Biochemist: How does a small protein grip a site where long, positively charged lysines and arginines lie among hydrophobic side chains and exposed strand backbone? Our target is the bacterial large ribosomal subunit protein uL5.

Its sequence is: MDKTRFGKFYEKDVVPALMQELEVKNRHAVPAFSKVVLNVGLKPGIKDAKYIEAAEKTLTLISGQKPVKTLARKSISNFKIRQGMVVGIMVTMRGRRMYDFLDKLINVTLPRIRDFRGLPTESVDERGNLSIGFREFIAFPEIQPEDTDVMHGLEVAVVTTADTREAGIALLKAAGFPFREPKKAKK

The starting design, a 63-residue minibinder, is: SREELREKLFSMFYEEMSEIYIGYPEDQIEKWFNQFLEKFGMTSDEEIFYDRLEEFVHELNAQ

Structural biologist: All structures and binding effects here are computed predictions, with no laboratory measurement behind them. At the start, Glu16 and Glu19 in the binder's first helix form salt bridges to the target. Binder Ile20 and Ile22 pair their backbone with that of target Leu71 and Arg73, while the binder's third helix rests against target Lys66, Val68 and Arg94. Each trial changes the incumbent, the best design so far.

Biochemist: What does S1G do at the binder's amino terminus?

Structural biologist: The predicted effect is neutral. Neither serine nor glycine makes lasting contact with the target here, so the starting design remains the incumbent.

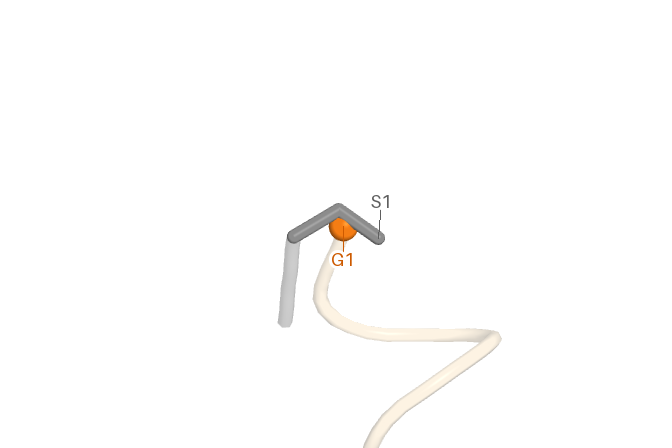
Close-up of S1G, with the old side chain gray and the new one orange; target residues, blue when drawn, are too distant to appear. Each close-up shows one of several predicted models, with close polar atoms joined by dashes; the text counts only contacts that most of the models share.

Biochemist: And Y21Q, in the loop after the first helix?

Structural biologist: That has a negative predicted effect. Binder Tyr21 lies against target Leu71, and glutamine keeps the contact, but a polar amide is probably a poorer partner for leucine than a broad aromatic ring. Elsewhere, binder His58 gains contacts with target Lys66 and Val68, while binder Pro25 leaves target Arg73. Tyrosine stays.

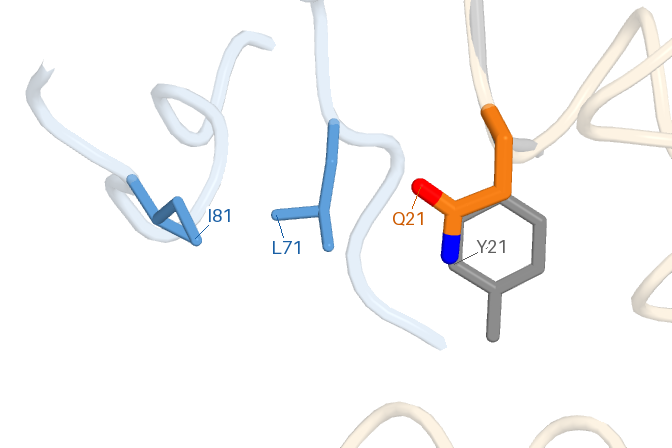
The Y21Q substitution beside target Leu71 and Ile81.

Biochemist: What about Y21G at the same position?

Structural biologist: The predicted effect is strongly negative. The ring that covered target Leu71 is gone, and the binder can no longer be placed on the target with confidence, so its new contacts are uncertain. Glycine may both remove packing surface and loosen a stretch of backbone that pairs with the target.

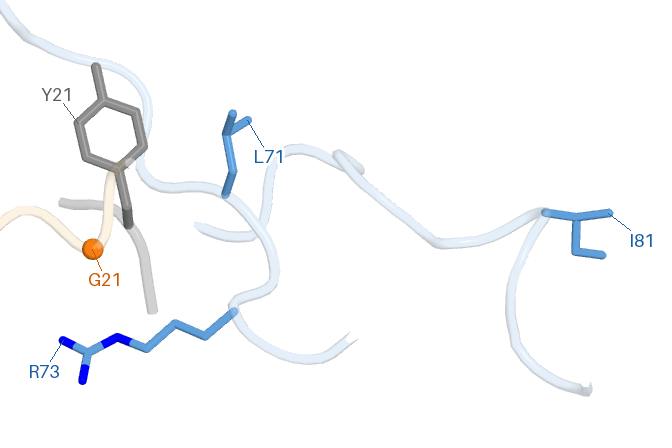
Y21G, shown with target Leu71, Arg73 and Ile81.

Biochemist: How does Q63R fare, at the carboxyl terminus?

Structural biologist: It comes out neutral in the prediction. Binder Gln63 only grazes target Arg82, and arginine finds no regular partner, so there is little interaction to lose. The incumbent stands.

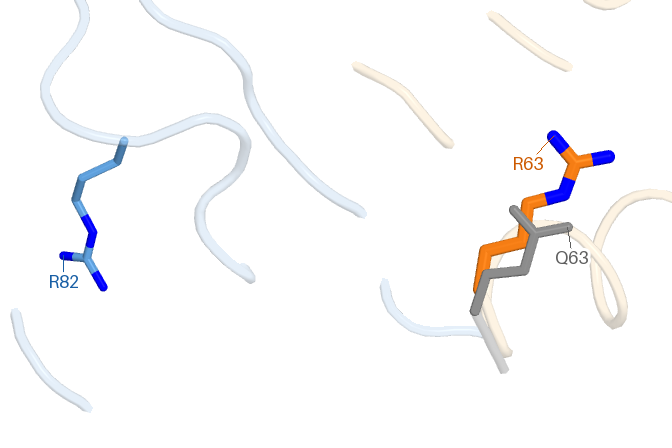
The Q63R substitution with target Arg82.

Biochemist: E16D shortens an acidic side chain in the first helix. What follows?

Structural biologist: A positive predicted effect, and this design becomes the incumbent. Binder Glu16 forms salt bridges with target Lys35 and Arg94, and Asp16 has the same partners, so the contacts alone don't explain the gain. With one methylene fewer, aspartate may hold its carboxylate between those positive charges at a smaller cost in flexibility.

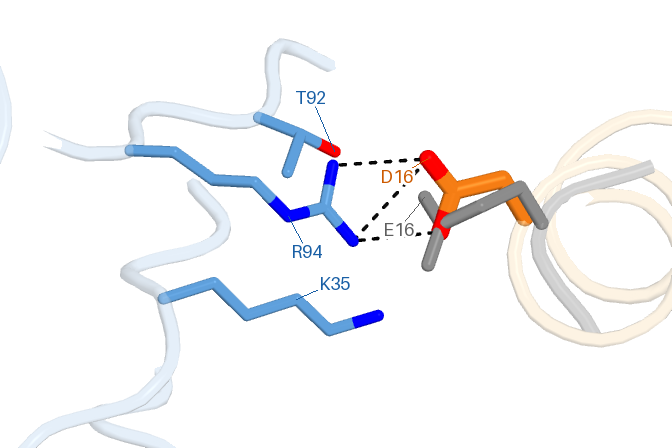
E16D among target Lys35, Thr92 and Arg94.

Biochemist: With Asp16 carried forward, what does K8R do?

Structural biologist: Its predicted effect is neutral, and it isn't kept. One positive side chain replaces another in the binder's first helix, and neither engages the target consistently.

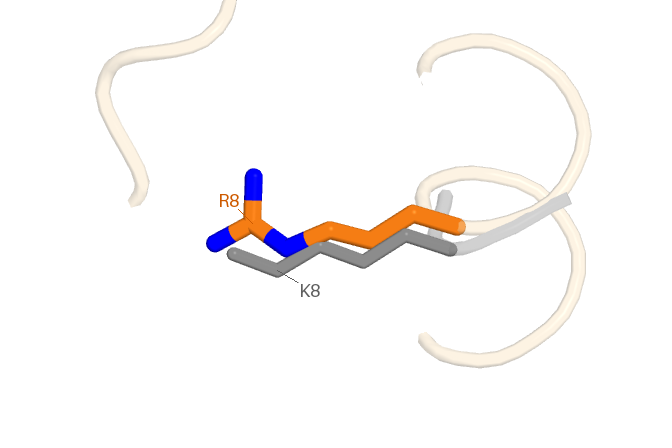
The K8R substitution, with no target residue near enough to draw.

Biochemist: And Q35S, in the second helix?

Structural biologist: Neutral again, as modelled. Binder Gln35 has no settled contact with the target, nor does the smaller serine, so the incumbent is unchanged.

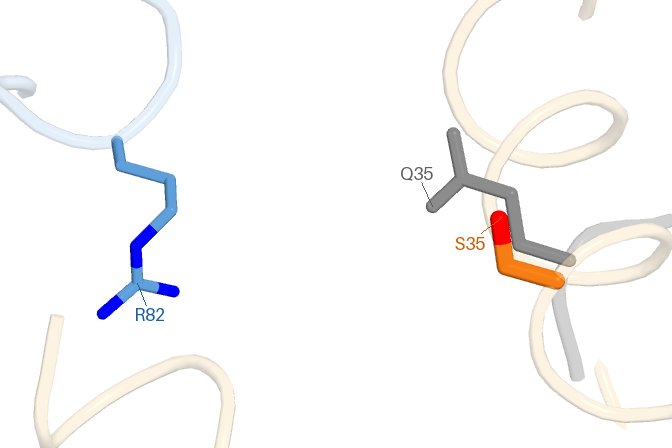
Q35S, shown with target Arg82.

Biochemist: I48E puts an acid in place of a hydrophobic residue in the third helix. What happens?

Structural biologist: The predicted effect is negligible, so isoleucine stays. Neither side chain holds on to the target. Elsewhere, binder Tyr24 loses a hydrogen bond to the backbone of target Gly84, with no evident cost.

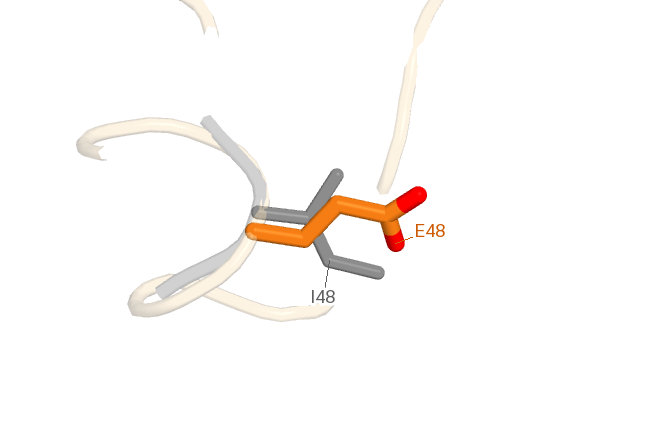
The I48E substitution, with no target residue within drawing range.

Biochemist: Next door, E47N removes a charge. Does that register?

Structural biologist: The prediction is for a neutral effect. Binder Glu47 has no stable partner on the target, and asparagine acquires none. The substitution is left behind.

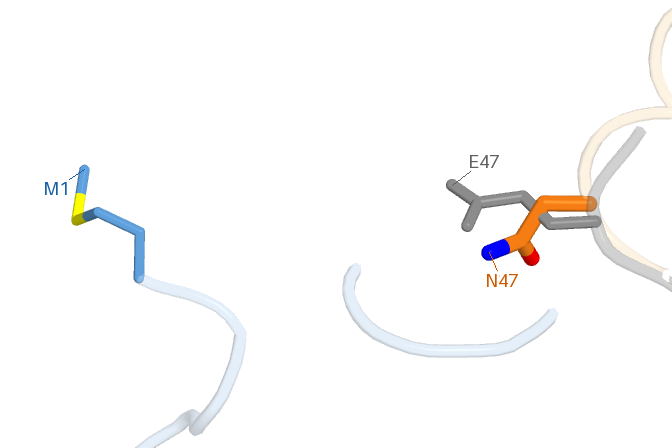
E47N, shown with target Met1.

Biochemist: What about removing a charge in the first helix, with E15Q?

Structural biologist: That trial also gives a neutral predicted effect. In the incumbent, binder Glu15 forms a salt bridge with target Lys35, which glutamine merely brushes. The bridge may be dispensable because binder Asp16 and Glu19 also pair with that lysine. Glu15 is retained.

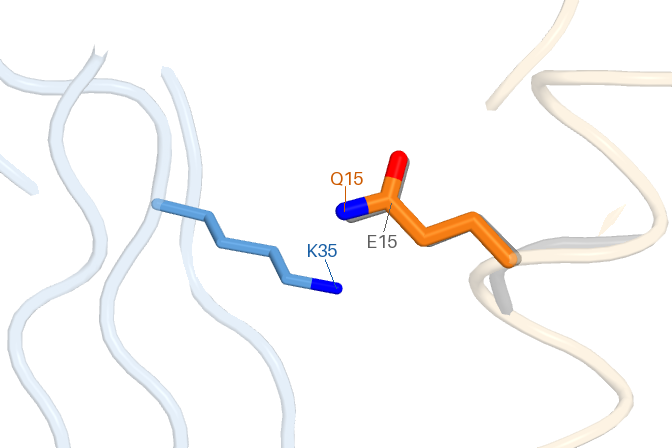
The E15Q substitution beside target Lys35.

Biochemist: How does I20Q turn out, at the end of that helix?

Structural biologist: Its predicted effect is large and negative. Binder Ile20 nestles against target Val68 and Met90, and its backbone hydrogen-bonds to that of target Leu71. Glutamine preserves all these contacts, which points to their chemistry as the likely problem: an amide pressed against nonpolar side chains gives up water without getting hydrogen bonds in return. Binder Glu19 also loses its contact with target Met90, while binder Ile22 picks up target Thr70. Ile20 stays.

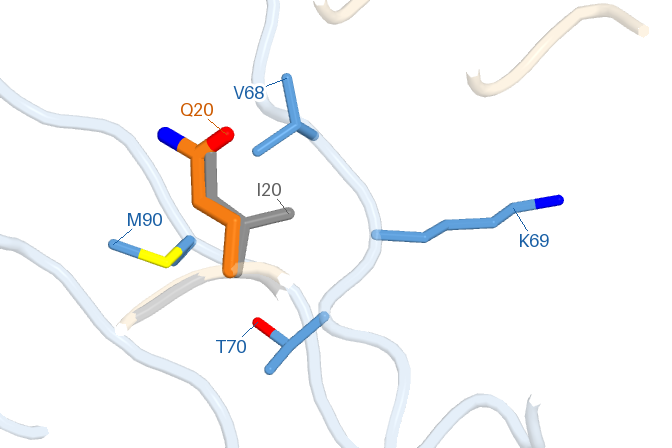
I20Q among target Val68, Lys69, Thr70 and Met90.

Biochemist: Further along the loop, Y24F takes away a hydroxyl. What is the result?

Structural biologist: A neutral predicted effect. In the incumbent, binder Tyr24 lies against target Arg73 and Ile81 and hydrogen-bonds to the backbone of target Ile81 and Gly84. Phenylalanine gives up those bonds but keeps the packing and also reaches target Leu71. The hydroxyl therefore seems optional, although the added packing could be offsetting its loss. The incumbent keeps tyrosine.

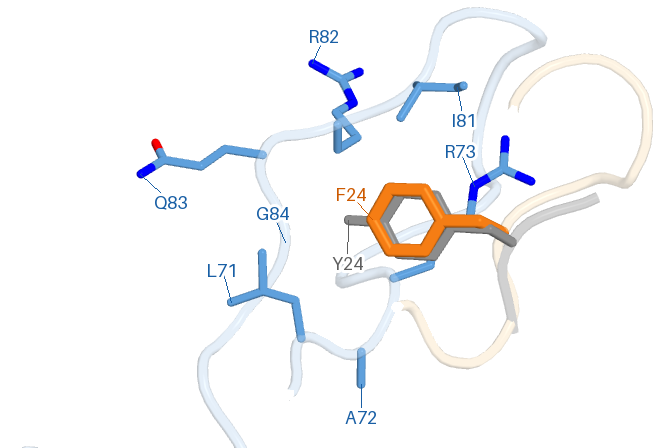
Y24F, with target residues including Leu71, Arg73, Ile81 and Gly84.

Biochemist: And Y24I?

Structural biologist: Here the predicted effect is negative. Isoleucine still touches target Arg73, but loses the packing against target Ile81 along with the hydrogen bonds. A short, branched side chain probably cannot span the surface that a flat ring covers. Binder Ile20 also parts from target Met90.

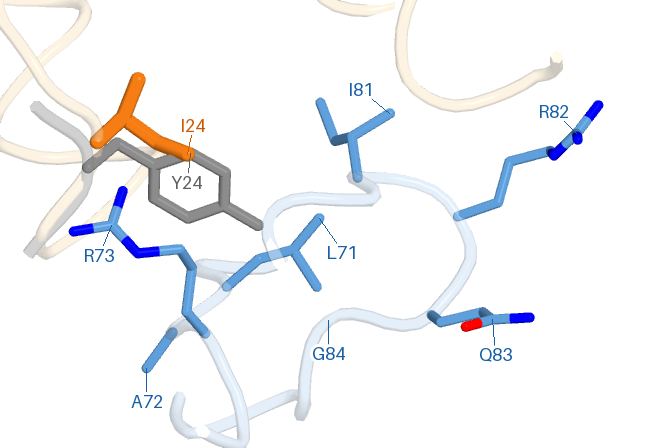
Y24I, with target residues including Arg73, Ile81 and Gly84.

Biochemist: Back in the third helix, what does E47V do?

Structural biologist: It is predicted to be neutral and isn't adopted. Like glutamate and asparagine, valine makes no persistent contact with the target. The contact between binder Ile20 and target Met90 disappears here too, so losing it need not hurt a design.

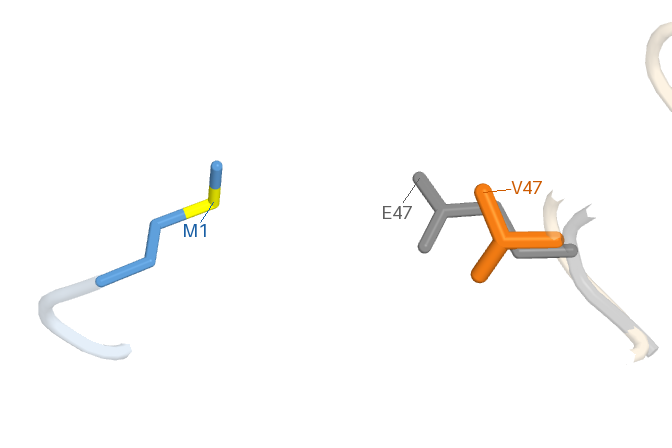
The E47V substitution with target Met1.

Biochemist: How does Y24L compare with the incumbent?

Structural biologist: The effect is predicted to be negative. Leucine only skims target Arg73 and keeps none of tyrosine's contacts with target Ile81 or Gly84. The binder shifts on the target: its Pro25 moves from target Arg73 to Ile76, and its Ile20 leaves target Met90. Hydrophobicity alone apparently does not replace the ring.

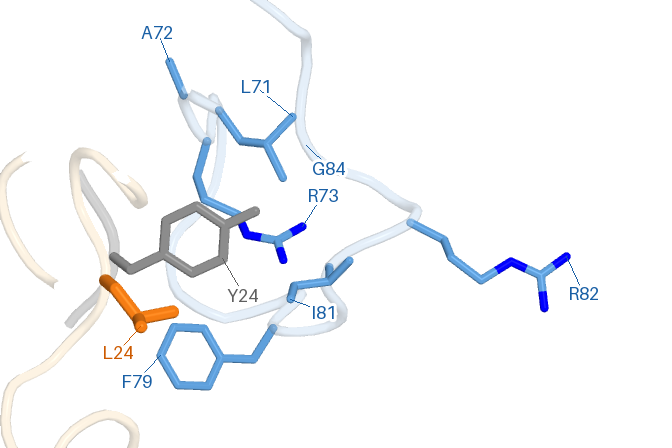
Y24L, with target residues including Arg73, Phe79, Ile81 and Gly84.

Biochemist: What comes of Q63Y, which puts a ring at the binder's terminus?

Structural biologist: A negative predicted effect, which the contacts don't explain. Neither the incumbent's Gln63 nor the tyrosine stays in touch with the target. Binder Ileu-to-methionine packing, between its Ile20 and target Met90, is lost, but that also happens in the neutral E47V trial. Glutamine remains.

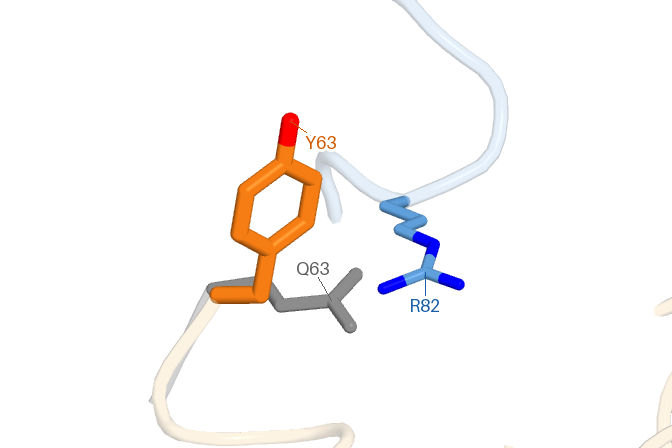
Q63Y, shown with target Arg82.

Biochemist: And an acid in the loop, with Y24E?

Structural biologist: The predicted effect is negative, so Tyr24 stays. Glutamate rests against target Arg73 without forming a salt bridge, and the contacts with target Ile81 and Gly84 vanish, as does that of binder Ile20 with target Met90. Taken together, the variants at this position suggest that what matters is an aromatic face able to meet the arginine while reaching Ile81.

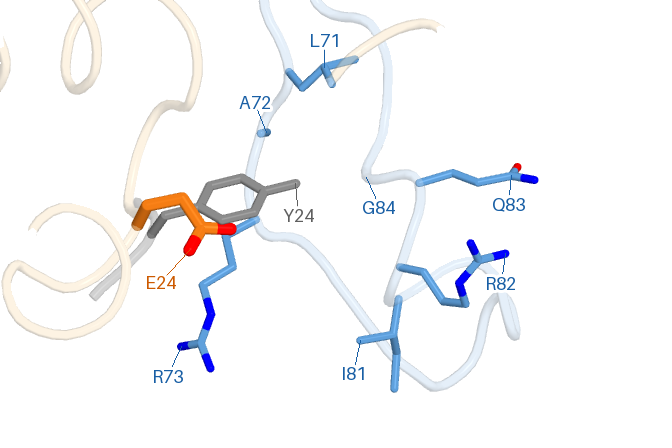
Y24E, with target residues including Arg73, Ile81 and Gly84.

Biochemist: N61Q lengthens an amide side chain in the third helix. How does it fare?

Structural biologist: Its predicted effect is positive, making this the new incumbent. Binder Asn61 has only glancing contact with target Val68, Lys69 and Leu71. Gln61 settles against Lys69 and hydrogen-bonds to its backbone. The extra methylene plausibly supplies the reach that the amide needs to meet the strand.

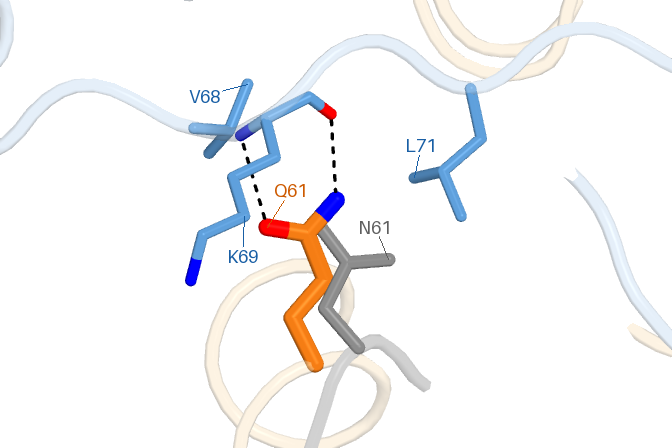
The N61Q substitution beside target Val68, Lys69 and Leu71.

Biochemist: Which design is best overall?

Structural biologist: The one carrying E16D and N61Q. Relative to the start, their combined predicted effect is strongly positive, and the interface is modelled with confidence.

Its sequence is: SREELREKLFSMFYEDMSEIYIGYPEDQIEKWFNQFLEKFGMTSDEEIFYDRLEEFVHELQAQ

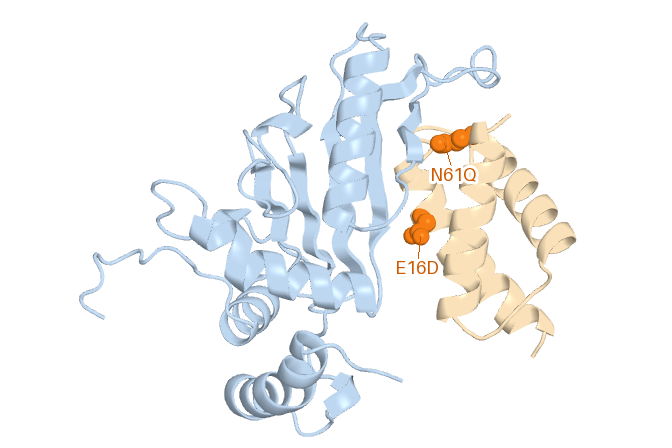
The whole final complex, with the target pale blue, the binder pale orange and the side chains changed by E16D and N61Q as orange spheres.

Biochemist: So what does this target want from a binder?

Structural biologist: The predictions favor backbone pairing supported by nonpolar packing. Binder Ile20 and Ile22 pair with the backbone of target Leu71 and Arg73. Position 20 does best with a hydrophobic side chain against target Val68 and Met90, and position 21 with tyrosine over target Leu71, among the residues tried. Position 24 calls for an aromatic ring against target Arg73 and Ile81, and either tyrosine or phenylalanine serves.

Around that centre, they favor polar side chains of suitable length: the shorter aspartate at binder position 16, between target Lys35 and Arg94, and the longer glutamine at 61, reaching the backbone of target Lys69. Binder Glu19, Ile22, Tyr50, Val57 and His58 also line the modelled interface, but no trial probes their preferences.

The things to avoid are glutamine at binder position 20 or 21, glycine at 21, an aliphatic or acidic replacement for the ring at 24 and, for unclear reasons, tyrosine at 63. The charge at 15 appears optional, and the substitutions tried at 1, 8, 35, 47 and 48, which lack lasting target contacts, leave predicted binding about where it is.